Minibinder variants against the lysine N-acyltransferase MbtK

Our target was the lysine N-acyltransferase MbtK from Actinomycetes, with this sequence: MPDRAPATPATGRGSLTFRPLVRADFPLLLTWLRAPHVRAWWRGGPTTLDGVEREYGPQVDGTDPTRCFVLHLDGTPIGLFQCYRHADNPDWDRAVGVPAAAGLDYLIGEPDRCGAGIGSAAITAFTATMFGLYPEVDAIVSVPQRDNRPSCRVLEKAGFTLLEERLVDSDDPSDSGVSAIYALRRTAPPAG

Our starting point was this 63-residue minibinder: MSEDLKRQLEKYKSPEVKRIIAEAYNELEANAKEEGLELPGAEFIVDEETGEFTMYIEFFLDN

Modelled complex:
Amino acid sequence: MPDRAPATPATGRGSLTFRPLVRADFPLLLTWLRAPHVRAWWRGGPTTLDGVEREYGPQVDGTDPTRCFVLHLDGTPIGLFQCYRHADNPDWDRAVGVPAAAGLDYLIGEPDRCGAGIGSAAITAFTATMFGLYPEVDAIVSVPQRDNRPSCRVLEKAGFTLLEERLVDSDDPSDSGVSAIYALRRTAPPAG
Amino acid sequence: MSEDLKRQLEKYKSPEVKRIIAEAYNELEANAKEEGLELPGAEFIVDEETGEFTMYIEFFLDN
Repeated sequence: MPDRAPATPATGRGSLTFRPLVRADFPLLLTWLRAPHVRAWWRGGPTTLDGVEREYGPQVDGTDPTRCFVLHLDGTPIGLFQCYRHADNPDWDRAVGVPAAAGLDYLIGEPDRCGAGIGSAAITAFTATMFGLYPEVDAIVSVPQRDNRPSCRVLEKAGFTLLEERLVDSDDPSDSGVSAIYALRRTAPPAG
Repeated sequence: MSEDLKRQLEKYKSPEVKRIIAEAYNELEANAKEEGLELPGAEFIVDEETGEFTMYIEFFLDN
């Protein structure tokens, strides 16, 4: 057994793959959206394949600029990550009030396959990629409900800073109640 | 840029893919440095046709 007094943090190695969402994924996505642990916080999500098509089809077709990816851990799909420019969503941009921002939403569909360490690693990898996808963006924002303590903890472990807690003006049922507004700033200047 | 990053970028033709990889790599490296940690490894594999990306990273487990 290693000596715990000077020990470095424990590490694990895994392959994280973010595949762009395609229609072949819609049945799996529906299964996740129907799961109670997802519905607790993704309250307005569709519960039928027709609903999934209406909400996510335009993103797959490119007519909605929101981008969705299916997260795989070692080849197994475990969640959905989505990102968007706040500039493409002006009401939300105004409601959140963080300039030059991109938004991050995510769900873990297979929580038994994903511990808190894997969740924060996935967010770290995805946000690093988001800064490449959106070169004009200075910050990534995620806005879970304050009472979603696991999501808040995972964001904090991924380096997000809590800016404030308040009601945010939104028509999305998932934004009802007090929101925690988290931001992650760019750490690196462009590569030298 | 680091020699490791240069080696990874040589695999690709698309300037956009190279830019995405470089930004992601630099952000991960800067995050590790800010935390006082070494980045033991991060390797990016991108399918230039589909936009699918894979990242092999070490991560801390919450014990």

The site had two parts. The binder's second helix lay against a target helix around A128 and a loop around T187, while its second strand paired with the target backbone between A10 and F18. All structures and binding outcomes here came from computation, not measurement. Each candidate was made from the best design so far, the parent sequence, and compared with it.

1. We began with R19N, and predicted binding to the target was about unchanged. On the binder's second helix, R19 had hydrogen-bonded to the backbone of target G132 and rested against P135. The shorter asparagine only grazed target G132 and A191, suggesting that the arginine's contacts added little. The parent sequence stayed as it was.

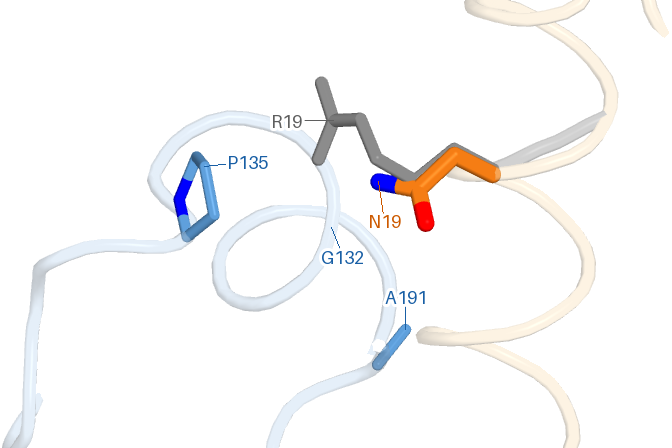
Binder mutation R19N, with the old side chain in gray, the new one in orange, and target G132, P135 and A191 in blue. Each close-up shows one of several predicted models, with close polar atoms joined by dashes; the text goes by what most predictions agree on, which may be fewer bonds.

2. At the same position, the R19H change was predicted to be neutral for binding. Histidine lost the hydrogen bond to target G132 and made only glancing contact with G132, P135 and A191. Again that bond seemed dispensable, and we kept the parent sequence.

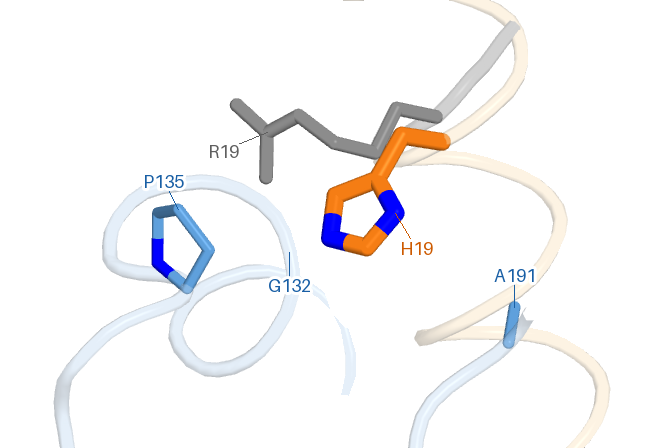
Binder mutation R19H beside target G132, P135 and A191.

3. In the R19F candidate, the binder's modelled hold on the target was much the same. The ring lay against target G132 and P135 without a hydrogen bond, and binder I57 lost contact with target A121. Charged, polar and aromatic side chains had now fared alike here, and binder R19 remained.

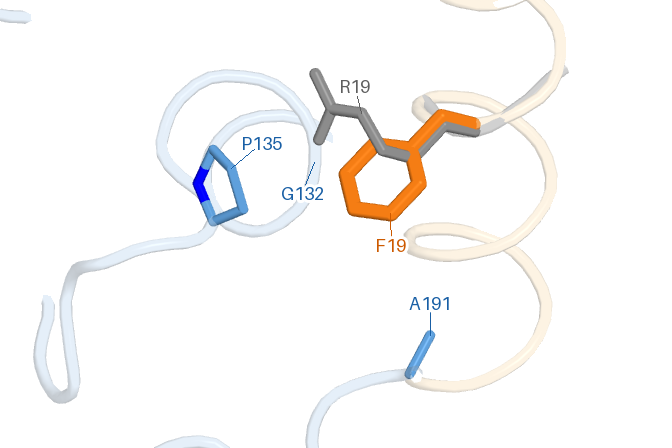
Binder mutation R19F beside target G132, P135 and A191.

4. The A30H candidate, modelled with the target, seemed no different as a binder. Farther along the helix, binder A30 had touched target T187 and A188. Histidine kept only T187, and binder E23, A24 and E27 each lost some packing. The extra bulk brought no evident benefit, so it was not carried forward.

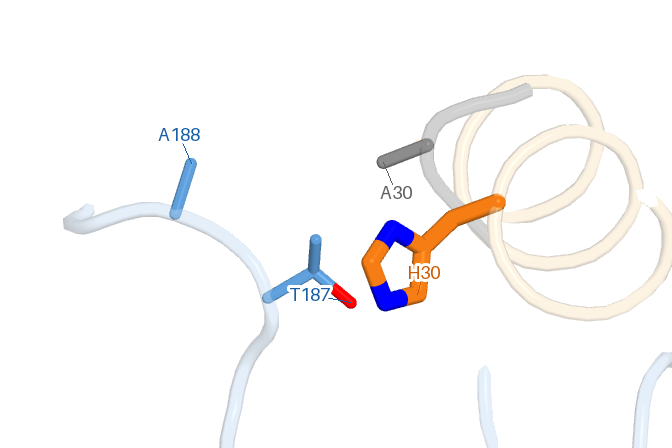
Binder mutation A30H beside target T187 and A188.

5. After R19T and E52D together, predicted binding stayed about level. Threonine gave up the arginine's contacts with target G132 and P135 and found no lasting replacement. On the second strand, binder E52 had touched target T17 and formed a salt bridge with the target's own R19, whereas the shorter aspartate met target P20 in an altered pose. Neither mutation was kept.

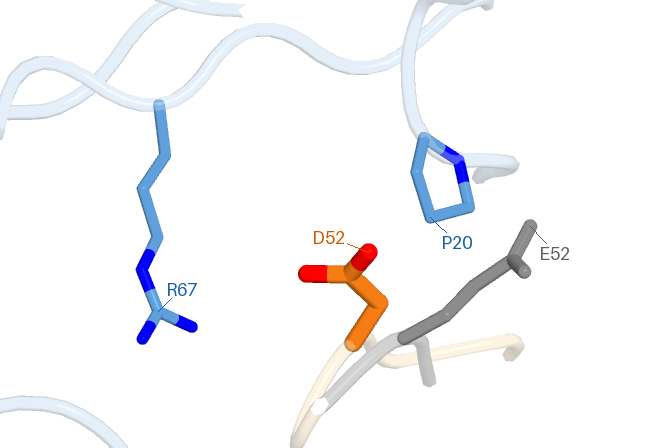
Binder mutation E52D near target P20 and R67, with the old binder superimposed on the new pose.

6. The N31R change helped predicted binding. On the helix, binder N31 had hydrogen-bonded to target T187. Arginine bonded to target T127 instead and lay against L184 and T187, although binder I57 lost contact with target A121. Arginine carries a polar tip on a long aliphatic stem, which plausibly let it combine hydrogen bonding with packing beyond asparagine's reach. This candidate became the parent sequence.

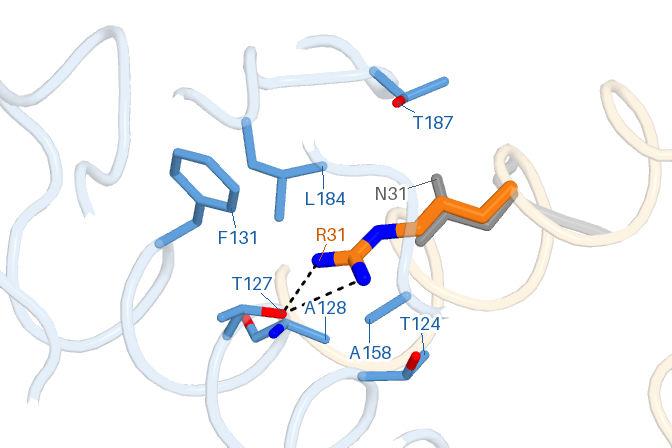
Binder mutation N31R among target residues including T124, T127, L184 and T187.

7. In the T54E candidate, the binder's computed hold on the target was stronger. On the second strand, binder T54 had touched and hydrogen-bonded to target T17. Glutamate lay against target R19 and P20, where its negative charge may have suited the arginine. The pose changed too, with binder L61 moving from target A10 to G14, so the gain may have involved the whole strand. We carried T54E forward.

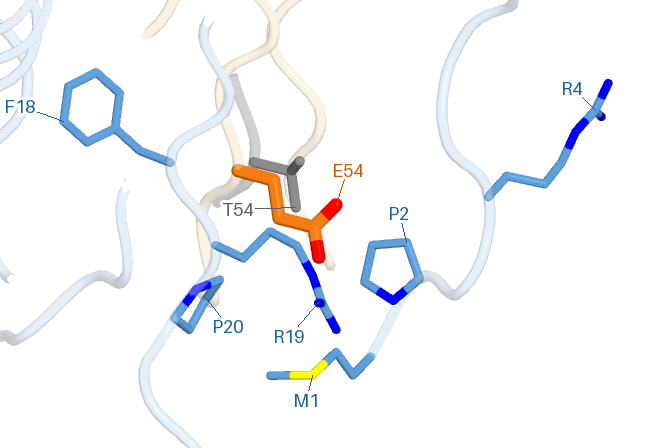
Binder mutation T54E near target F18, R19 and P20, with the old binder superimposed on the new pose.

8. The F53I candidate, modelled in the complex, appeared to be a stronger binder. This strand position traded phenylalanine's contact with target T129 for isoleucine's with F69. Binder G51 gained a backbone hydrogen bond to target R67 and binder M55 reached target F126, while binder L61 left target G14. A smaller, beta-branched side chain suits a strand and may have let this one settle more closely. F53I joined the parent sequence.

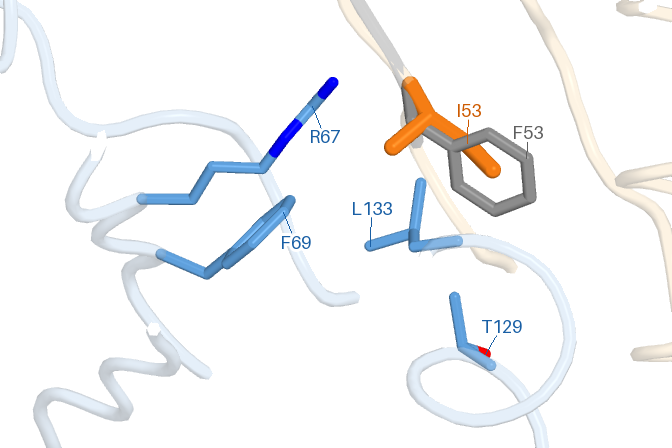
Binder mutation F53I among target R67, F69, T129 and L133.

9. After Y56L and E58D, both on the second strand, predicted binding was reduced. Binder Y56 had rested on target S15, whereas leucine merely brushed S15, L16 and T17. Aspartate preserved the glutamate's salt bridge with target R13, but binder P40 lost its contact with that arginine, and binder F60 left target G12. Looser packing was a possible cause, though neither mutation could be blamed alone. We kept the parent sequence.

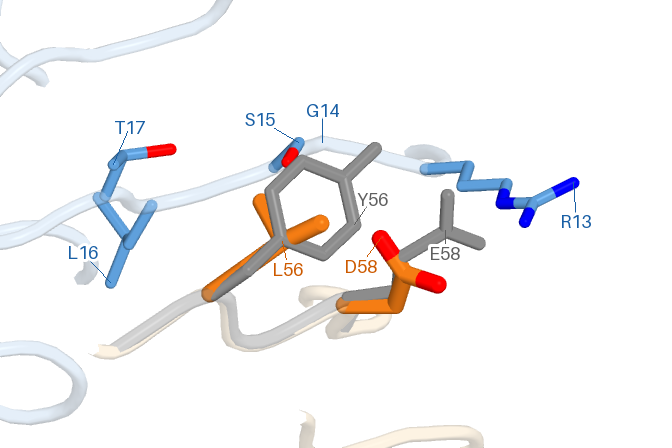
Binder mutations Y56L and E58D along the target strand from R13 to T17.

10. The P40L change was predicted to help binding. On the binder's first strand, proline and leucine both lay against target R13, and binder F59 lost contact with target L73, so the contacts did not explain the gain. Proline lacks a backbone amide hydrogen and fits strands poorly, so replacing it may have benefited the binder's own fold. P40L was carried forward.

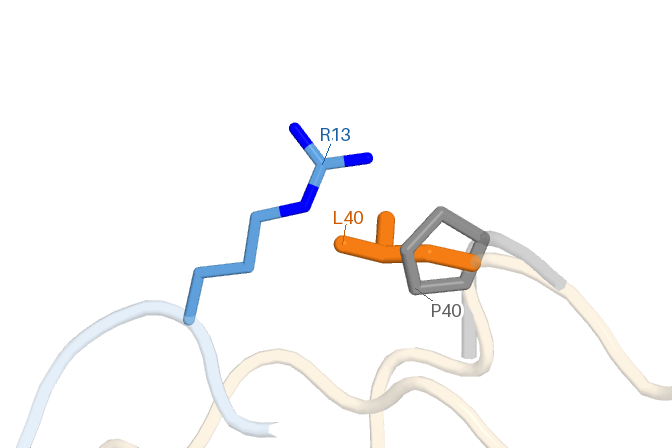
Binder mutation P40L beside target R13.

11. In the F59W candidate, the binder's predicted hold was far weaker. On the second strand, binder F59 had paired with the backbone of target G14 and set its ring against L16. Tryptophan lost both interactions and leaned on target P9 and G14. Binder L28 and R31 also lost packing, and new contacts from binder E27 and E54 did not compensate. The larger ring probably fitted badly enough to disturb both strand and helix. We retained F59.

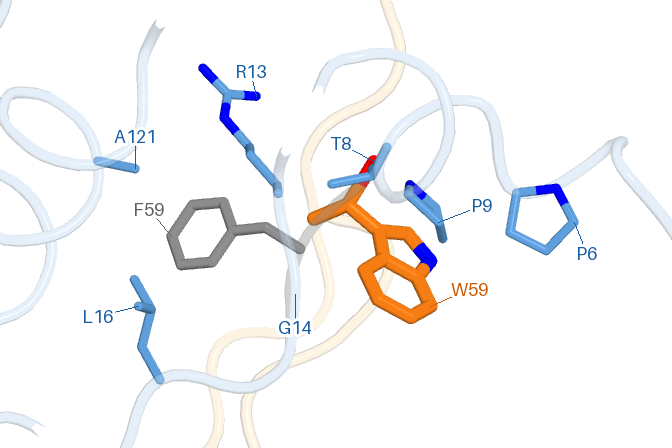
Binder mutation F59W among target residues including P9, G14, L16 and A121.

12. The candidate with E27L and E58M, modelled with the target, appeared to be a weaker binder. On the helix, leucine kept E27's packing with target A128 and F131 but lost its loop contacts, including hydrogen bonds to the backbone of target T187 and A188. On the strand, methionine gave up the salt bridge with target R13 and only skimmed G14 and S15. Either loss of polar contact could have mattered, and neither mutation was kept.

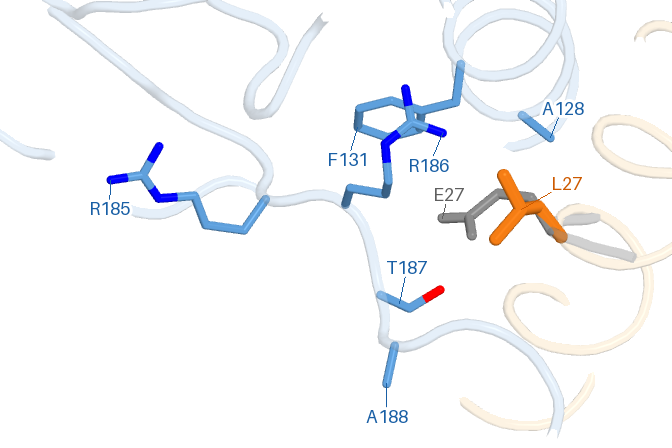
Binder mutation E27L beside target A128, F131 and the loop from R185 to A188.

13. After F60D, computed binding was essentially unchanged. Near the end of the second strand, binder F60 had touched target G12, while aspartate made no persistent contact. Binder L37 gained packing with target T124, and binder F59 with target A121. Either the ring mattered little or those gains offset its loss. The parent sequence stood.

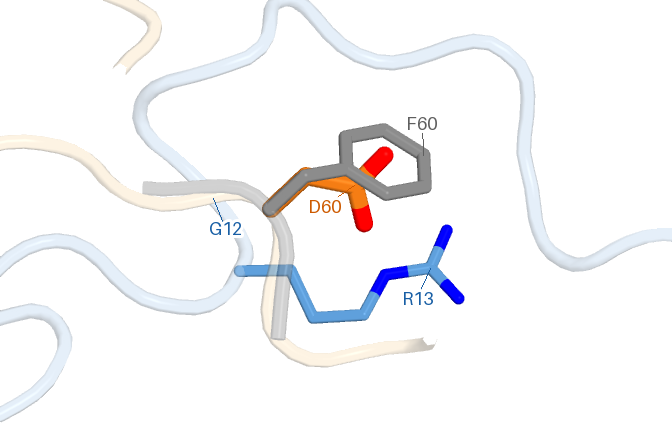
Binder mutation F60D beside target G12 and R13.

14. The combined Y56T and I57A change helped predicted binding. On the strand, threonine kept tyrosine's contact with target T17 and added a hydrogen bond to it. Alanine preserved the backbone pairing with target L16 but gave up isoleucine's packing against F18 and A125. Elsewhere, binder E27 gained a hydrogen bond to target T187, and binder R31 exchanged its bonds to target T127 and A158 for the backbone of R185. Smaller side chains may have eased the overall fit, but their effects could not be separated. Both mutations entered the parent sequence.

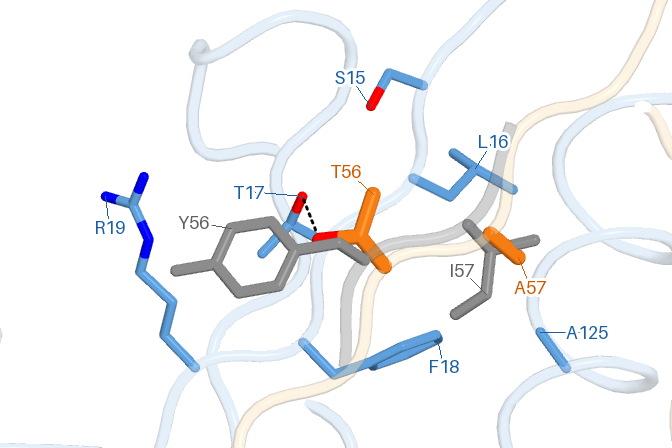
Binder mutations Y56T and I57A beside target S15 through R19 and A125.

15. In the candidate with E23L and E34A, the binder's modelled hold was about the same. On the helix, leucine replaced a salt bridge to target R186 with packing against P190, and alanine lost a hydrogen bond to target T187 without finding another partner. Those polar contacts appeared dispensable in this combination, and the parent sequence was retained.

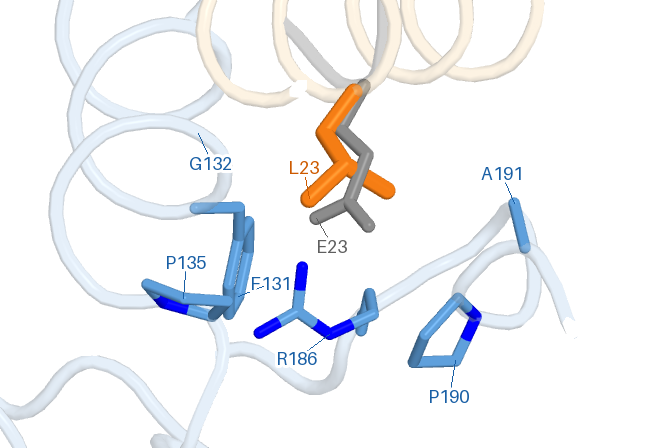
Binder mutation E23L among target residues including G132, R186 and P190.

The best design overall was candidate 14, carrying N31R, P40L, F53I, T54E, Y56T and I57A. It was predicted to bind far better than the start, with a confidently modelled interface.

Its sequence was: MSEDLKRQLEKYKSPEVKRIIAEAYNELEARAKEEGLELLGAEFIVDEETGEIEMTAEFFLDN

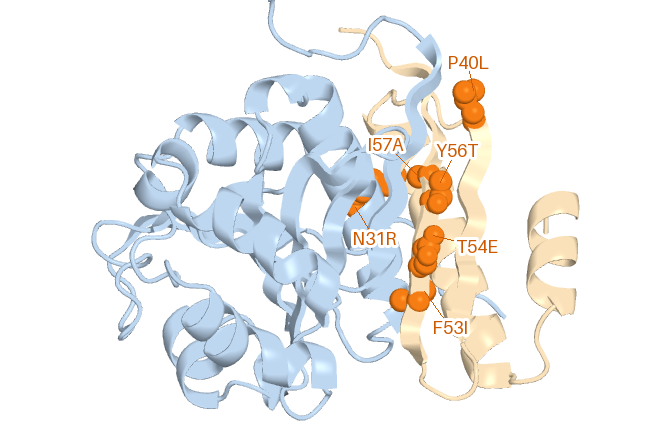
The whole final complex, with the target in pale blue, the binder in pale orange, and side chains that differ from the start as orange spheres.

So what did this target want from a binder? The predictions favored a paired strand, with binder M55, A57, F59 and L61 bonded to the backbones of target F18, L16, G14 and G12, a register two residues away from the starting one. Along that strand, they favored compact, hydrophobic I53 against target F69, acidic E54 beside target R19, and the small T56 and A57 taken together. On the binder's first strand, they preferred leucine to proline at position 40.

On the helix, the predictions favored a long, hydrogen-bonding arginine at binder position 31. The best design also kept hydrophobic L28 against the target helix and polar E27 against the target loop. Binder positions 19, 30 and 60 tolerated the substitutions tried, as did 23, 34 and 52 within paired mutations.

The clearest thing to avoid was tryptophan at binder position 59, where phenylalanine was strongly preferred. The predictions also leaned toward keeping glutamate at binder positions 27 and 58, although those were only ever changed alongside another mutation.